User: The target is steroid delta-isomerase from Actinomycetota.

Target sequence: MVASNEDIRTTVQRYLDLVAGGTAAEIVALYAPDAKLEDPVGSDVLVGHDAIRAFYESFEALKKKTNLVTLRTCAGHAAFHFEIVTEAGDMKYRMAPLEVMTFGDDGLITSMRAFWSDQDLVVEA

Starting nanobody, numbered sequentially along the chain: EVQLVESGGGLVQAGGSLRLSCVASGITATGINVAWYRQPPGNERDWVATILGRVTVEADSVKGRFTVSRDNAKNTLYLQMNSLEPEDTATYYCWDLDNKIWGQGTLVTVSS

The two are predicted to dock like this:
Amino acid sequence: MVASNEDIRTTVQRYLDLVAGGTAAEIVALYAPDAKLEDPVGSDVLVGHDAIRAFYESFEALKKKTNLVTLRTCAGHAAFHFEIVTEAGDMKYRMAPLEVMTFGDDGLITSMRAFWSDQDLVVEA
Amino acid sequence: EVQLVESGGGLVQAGGSLRLSCVASGITATGINVAWYRQPPGNERDWVATILGRVTVEADSVKGRFTVSRDNAKNTLYLQMNSLEPEDTATYYCWDLDNKIWGQGTLVTVSS
């Protein structure tokens, strides 16, 4: 059975809320144990909870806000566009990645690929 | 406790190049999210460049001349400064975005 579009939509919004204000442990709990993460596409693929947790831990201490812009779901997939603003020192770092996720029958994220490059980062005072 | 130590500053002629290093020490739970700032004599600190995760970004005033990079195995941030101008004269500091710690600074003087 494929995870429903409604369940996937709920998970994507929860993911973004956790990226902004949650812990790496809470985020990684949304991922299947053998899930793959590629952020951005073209970088080393991270496999499994230990590697994925370490990835999110590297940003956990930073103050972040997220905003979902567009989400599409079908056939156990999500494709979405969101904004993330990281505040550090006297600067704000704005990024608006595109992400694609796949989901297992249990509703856990089996893969995540993020699309962005350095040119997409905007720095504001 | 995390500490940041900058090095590589000195006197250089206009048009020249210099490479600054910022070495982080101490055990942290995060990778290095670090920025370079500079303080010209008699002025406030200005942002120069940042590494945030895998992303690098430089201020417009130094874009194309300065390049920031990182060696994660050494916990070291680099600032490669090319085509230096007298206006680049400043004390250069690194700033740890996660722990909110400044380094002690390294002086760069660009003579005409």
């Amino acid at each position: 059975m494929v995870a429903s579009n409604e369940d996937i939509r709920t998970t994507v919004q929860r993911y973004l809320d956790l990226v902004a204000g949650g812990t790496a442990a809470e985020i990684v709990a949304l991922y299947a144990p053998d899930a793959k993460l590629e952020d951005p596409v073209g970088s080393d693929v991270l496999v499994g909870h230990d590697a994925i947790r370490a990835f999110y831990e590297s940003f956990e201490a930073l103050k972040k806000k997220t905003n979902l812009v567009t989400l599409r779901t079908c056939a156990g997939h999500a494709a979405f566009h969101f904004e993330i603003v990281t505040e550090a020192g006297d600067m704000k770092y704005r990024m608006a990645p595109l992400e694609v996720m796949t989901f297992g029958d249990d509703g856990l994220i089996t893969s995540m690929r993020a699309f962005w490059s350095d040119q997409d980062l905007v720095v504001e005072a | 406790e995390v500490q940041l130590v900058e090095s590589g500053g000195g006197l250089v002629q206009a048009g020249g190049s210099l490479r600054l290093s910022c070495v982080a020490s101490g055990i942290t739970a995060t990778g290095i999210n670090v920025a370079w700032y500079r303080q010209p004599p008699g002025n406030e600190r200005d942002w120069v460049a940042t590494i945030l995760g895998r992303v690098t970004v430089e201020a417009d005033s130094v874009k194309g001349r300065f390049t920031v990079s990182r060696d994660n195995a050494k916990n070291t941030l680099y600032l490669q400064m090319n085509s230096l101008e007298p206006e680049d004269t400043a004390t250069y500091y690194c700033w740890d975005l996660d722990n909110k710690i400044w380094g002690q600074g390294t002086l760069v003087t660009v003579s005409s």

All structures and outcomes here are computed, with each edit judged by a model's view of the interface rather than by measurement.

The first trial makes the binder edits A29→G, N33→L and R54→P. What happens?

Advisor: Predicted affinity falls sharply, so the starting design remains the template. In CDR1, leucine cannot make N33's hydrogen bond to the backbone of target S58. In CDR2, R54 only grazes the target, whereas proline lies against target F55, F59 and W116. Position 29 has no steady contact either way. The whole pose shifts, making blame hard to assign.

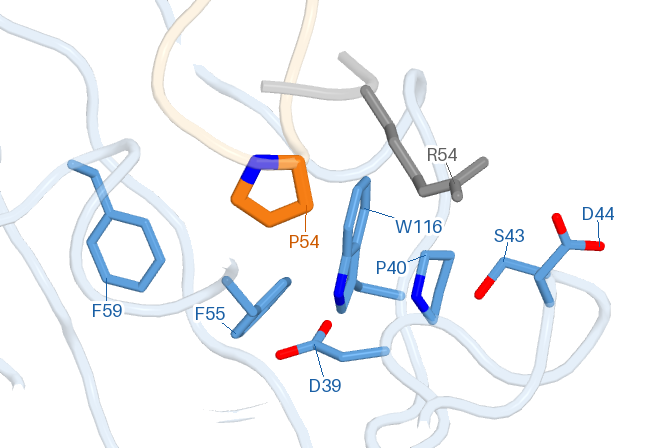
R54→P near target F55, F59 and W116, with the old side chain gray, the new one orange and the target blue. Here and below, any dashes link polar atoms that lie close in one sampled model; some don't hold up in repeat predictions, and the text doesn't count them.

User: What about G31→V with K100→E?

Advisor: The predicted effect is positive, and both edits enter the template. Neither new residue touches the target steadily, so the benefit may be indirect. Elsewhere, binder I32 meets target S58, N33 meets target L62, and R54 hydrogen-bonds to the backbone of target D39.

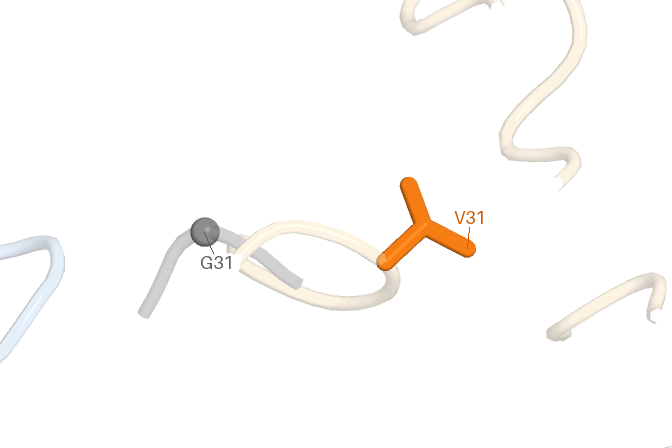
G31→V, with the old binder laid onto the new pose and no target residue close enough to draw.

User: And L52→E with L97→M?

Advisor: That brings a large predicted loss, and neither is kept. In CDR3, methionine preserves L97's contacts with target A88 and Y93. In CDR2, glutamate gives up L52's contacts with target T86 and Y93 and touches target L62 instead. A charge probably suits this largely nonpolar patch poorly.

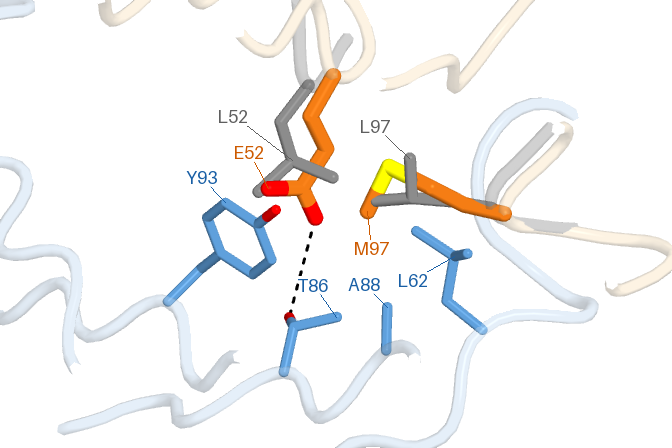
L52→E and L97→M beside target L62, T86, A88 and Y93.

User: How do L52→Y and L97→D fare?

Advisor: The design is far less likely to bind, by the model, so the template stands. Tyrosine keeps leucine's partners, hydrogen-bonds to target T86 and reaches target L121. Aspartate bonds to the backbone of target G89 but leaves target Y93. The new bonds may not repay the cost of placing a charge against target L62 and A88.

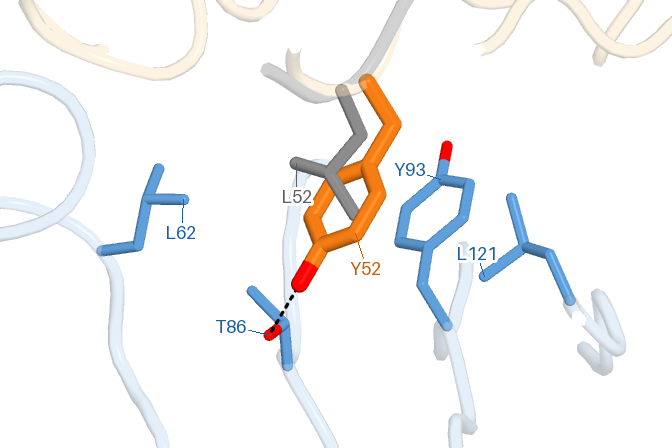
L52→Y among target L62, T86, Y93 and L121.

User: What do I32→F, R54→T and D98→S do?

Advisor: Predicted affinity holds about level, and none is adopted. Phenylalanine rests on target S58 as isoleucine does. Threonine loses R54's hydrogen bonds to target D39 and S43, and serine loosens D98's contact with target A61. Those interactions seem dispensable, unless the edits offset one another.

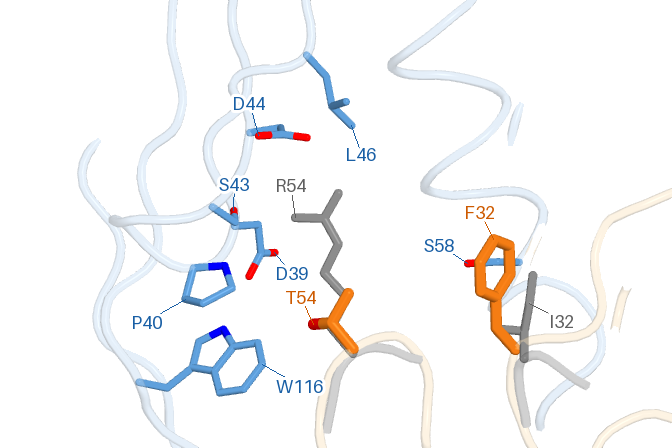
R54→T and I32→F with target D39, S43 and S58.

User: Suppose L52→Y comes with V55→F and E100→D?

Advisor: The predicted effect is strongly negative, and all are dropped. Tyrosine again bonds to target T86, now also touching target F59 and L62. Phenylalanine keeps V55's contacts with target W116 and L121 but trades target D118 for M95. Position 100 stays out of contact. The added rings may be too bulky for CDR2 to sit well.

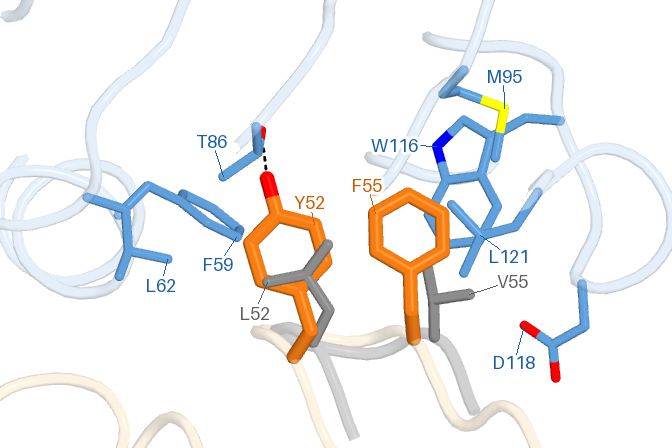
V55→F and L52→Y near target T86, M95, W116 and L121.

User: What follows from V55→A and T56→K?

Advisor: Predicted affinity rises, and the template takes both. Alanine keeps only target W116 of valine's partners, and binder R54 now lies against W116 too. Like T56, K56 hydrogen-bonds to target D118, doing so through its backbone. A smaller residue 55 may let the loop settle, or lysine may suit the acidic neighbor; the trial cannot separate these.

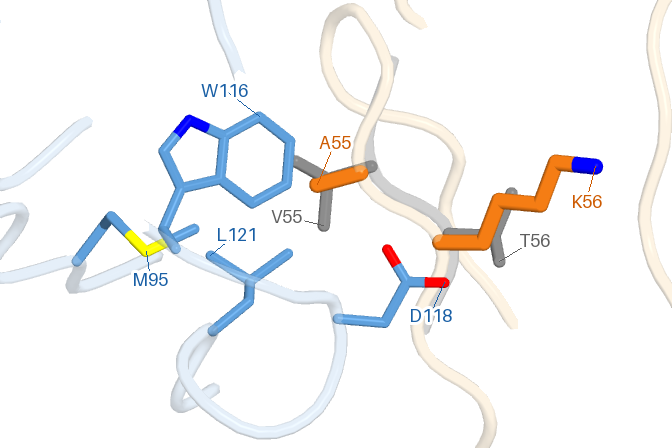
V55→A and T56→K beside target W116, D118 and L121.

User: And T50→W with L52→F?

Advisor: The model predicts a steep loss, so both are discarded. Tryptophan abandons T50's hydrogen bond and contact with target Y93 for target M91. Phenylalanine keeps Y93 but moves from target T86 to A88 and M91. Binder W95 loses target A88 and G89, and L97 loses Y93, suggesting that the large rings displace their neighbors.

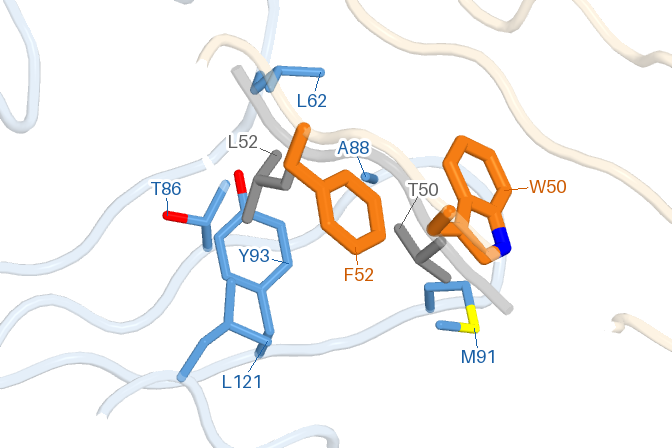
T50→W and L52→F around target T86, A88, M91 and Y93.

User: How about T50→I, R54→M and A55→P?

Advisor: Predicted affinity drops a long way, and the template is unchanged. Isoleucine touches target Y93 without threonine's hydrogen bond, and methionine loses R54's bond to target S43. Proline extends from target W116 to M95 and L121, while binder V57 and W95 lose contacts. Proline's rigidity may distort CDR2, though it is not tested alone.

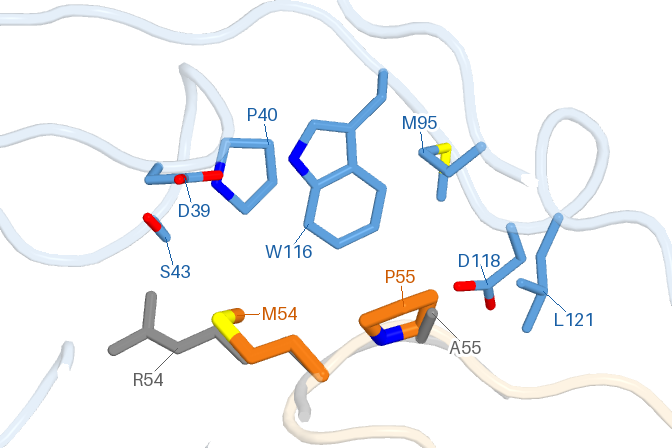
R54→M and A55→P near target P40, S43, M95 and W116.

User: What is the result of T30→I and L97→F?

Advisor: It is a predicted loss, and neither stays. Position 30 goes from brushing target A54 to no steady contact, and phenylalanine touches target A88 and Y93 just as leucine does. The contacts do not explain the decline.

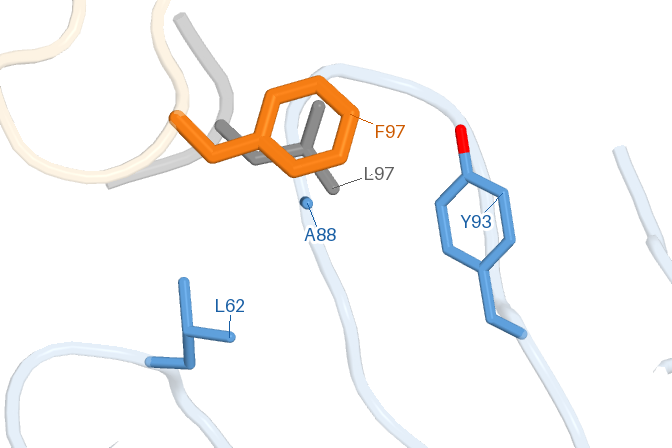
L97→F beside target L62, A88 and Y93.

User: And T30→K with D98→S?

Advisor: The predicted effect is neutral, so the template stays. K30 makes no steady contact, and serine replaces D98's contact with target L62 by glancing ones with target S58, A61 and L62. Both positions seem peripheral.

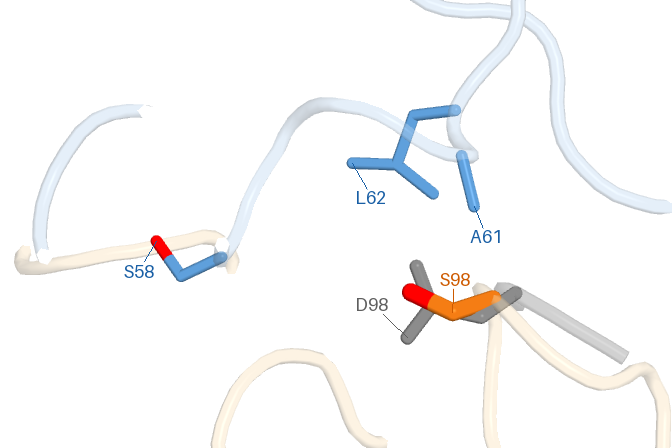
D98→S near target S58, A61 and L62.

User: What happens with K56→R and L97→V?

Advisor: By the model, this design is less likely to bind, and it is set aside. Arginine keeps the backbone bond to target D118 and adds a salt bridge to it. Valine loses target Y93 and only skims target L62 and A88. The shorter side chain plausibly costs more than the salt bridge returns.

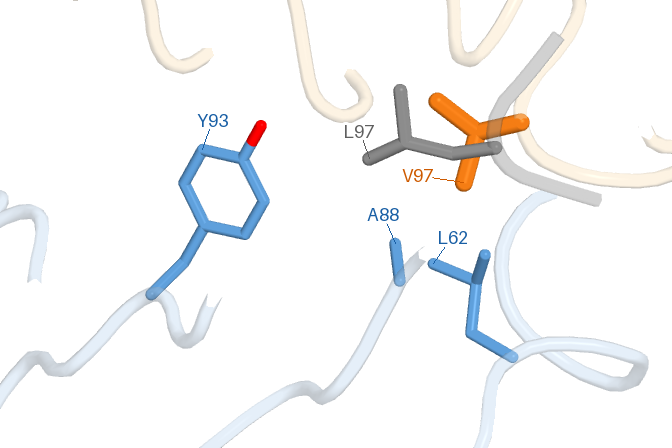
L97→V facing target L62, A88 and Y93.

User: What about T50→S, G53→P and A55→L?

Advisor: Predicted affinity falls heavily, and none is retained. Serine preserves threonine's interactions with target Y93. Proline touches target S58, where glycine only brushes target F59, and leucine spreads from target W116 to D118 and L121. Meanwhile binder L52 loses target T86, and K56 loses its bond to D118. Stiffness at 53 or bulk at 55 could be pushing CDR2 out of place.

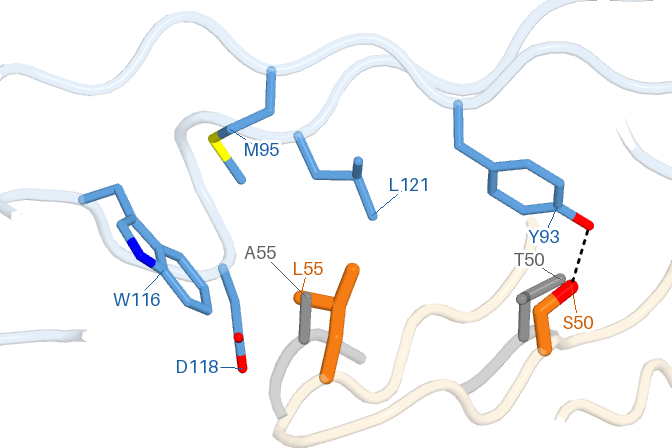
A55→L and T50→S with target Y93, W116, D118 and L121.

User: How do I32→D, V57→A and D98→S turn out?

Advisor: They give a predicted gain and all join the template. Aspartate rests against the polar target S58, which I32 no longer touches steadily in the preceding template. Alanine largely gives up V57's contacts with target L121 and V123, serine eases off target L62, and binder R54 gains target F55. D98→S also appears in neutral trials, so the other edits are likelier contributors.

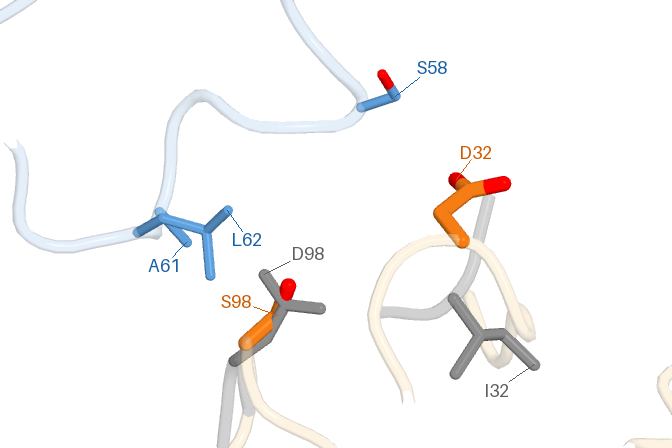
I32→D and D98→S near target S58, A61 and L62.

User: And T50→S with R54→K?

Advisor: There is little predicted change, and the template is kept. Serine again holds the hydrogen bond to target Y93. Lysine keeps the bond to target D39's backbone and the contacts with target P40 and W116, but loses target F55 and the bond to target S43. Both conservative edits appear tolerated.

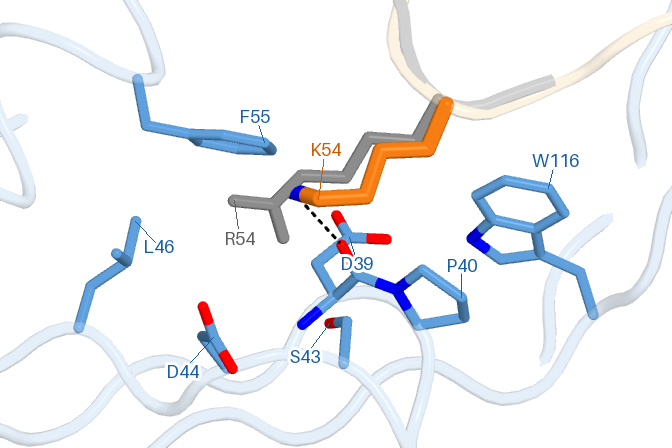
R54→K among target D39, P40, S43, F55 and W116.

User: What do N33→R and S98→R bring?

Advisor: The predicted effect is negative, so neither is carried forward. R33 keeps asparagine's bond to target S58's backbone, and R98 firms up serine's faint contact with target A61. However, binder D32 loses S58 and L52 loses target T86. The long, positive side chains may crowd this edge of the site.

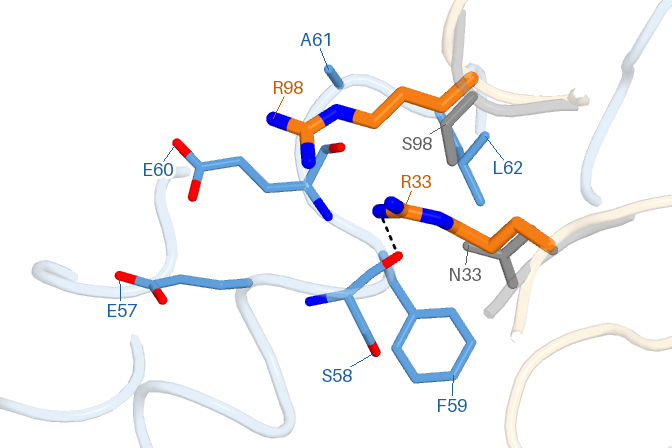
N33→R and S98→R along target S58, A61 and L62.

User: How about A55→F with S98→T?

Advisor: The design becomes much less likely to bind, by the model, and both are rejected. Threonine, like serine, only grazes target A61 and L62. Phenylalanine reaches past target W116 to M95 and L121. Given the mild change at 98, bulk at 55 is the likelier cause, despite the added contact.

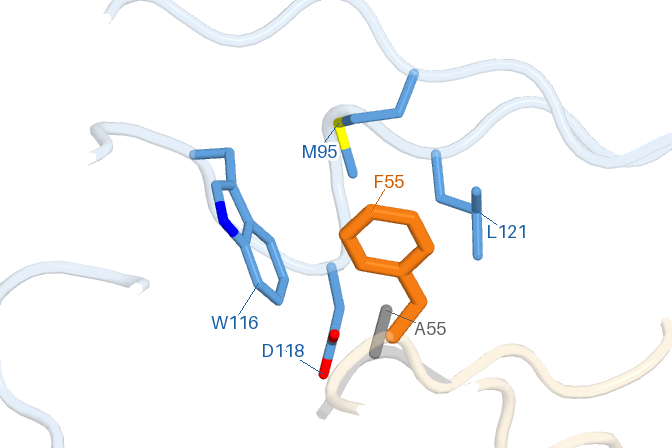
A55→F against target M95, W116 and L121.

User: And T50→V with A55→S?

Advisor: Predicted affinity is essentially unchanged, and the template stays. Serine touches target W116 as alanine does, consistent with size mattering at 55. Valine keeps contact with target Y93 but cannot hydrogen-bond to it. Binder framework residue W47 now does, perhaps compensating.

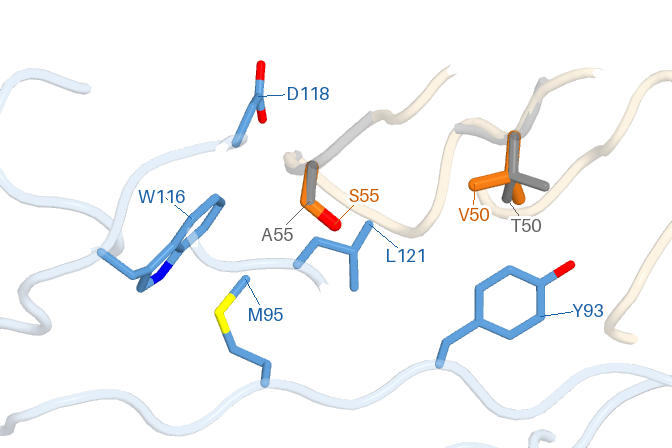
T50→V and A55→S beside target Y93 and W116.

User: Which design is best overall?

Advisor: It is the template carrying G31→V, I32→D, V55→A, T56→K, V57→A, D98→S and K100→E. The model is confident in its interface and predicts it is far more likely to bind than the start.

Its sequence: EVQLVESGGGLVQAGGSLRLSCVASGITATVDNVAWYRQPPGNERDWVATILGRAKAEADSVKGRFTVSRDNAKNTLYLQMNSLEPEDTATYYCWDLSNEIWGQGTLVTVSS

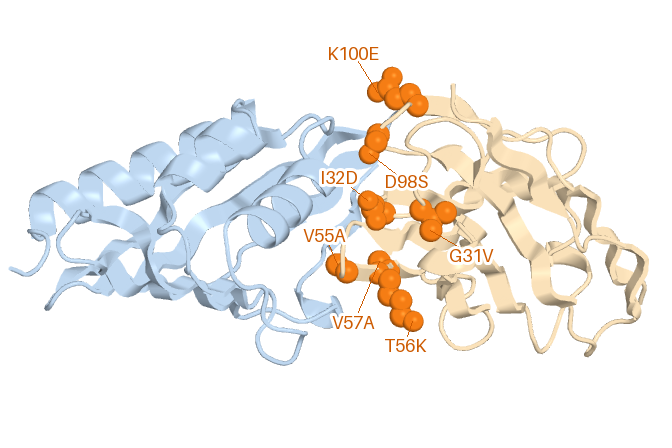
The final complex, with the target pale blue, the binder pale orange and side chains that differ from the start as orange spheres.

User: What does this target want from a binder?

Advisor: The predictions favor a close fit around target Y93, with binder L52 and L97 against it and a small residue at 50, whether threonine, serine or valine. Binder W47 covers target M91 and V123, and W95 covers target A88 and G89, though neither is varied.

Beside target W116, they favor alanine or serine at binder 55, with K56's backbone bonded to target D118. R54 lies by target D39, P40 and S43, but lysine or threonine appears tolerated. At target S58, polar D32 and N33 serve well.

They disfavor large residues at 55, rings or charge at 52, replacing L97, proline in CDR2 positions 53 to 55, and paired arginines at 33 and 98. Because every trial combines edits, these preferences are inferences, but extra contacts repeatedly fail to raise predicted affinity when they come with extra bulk.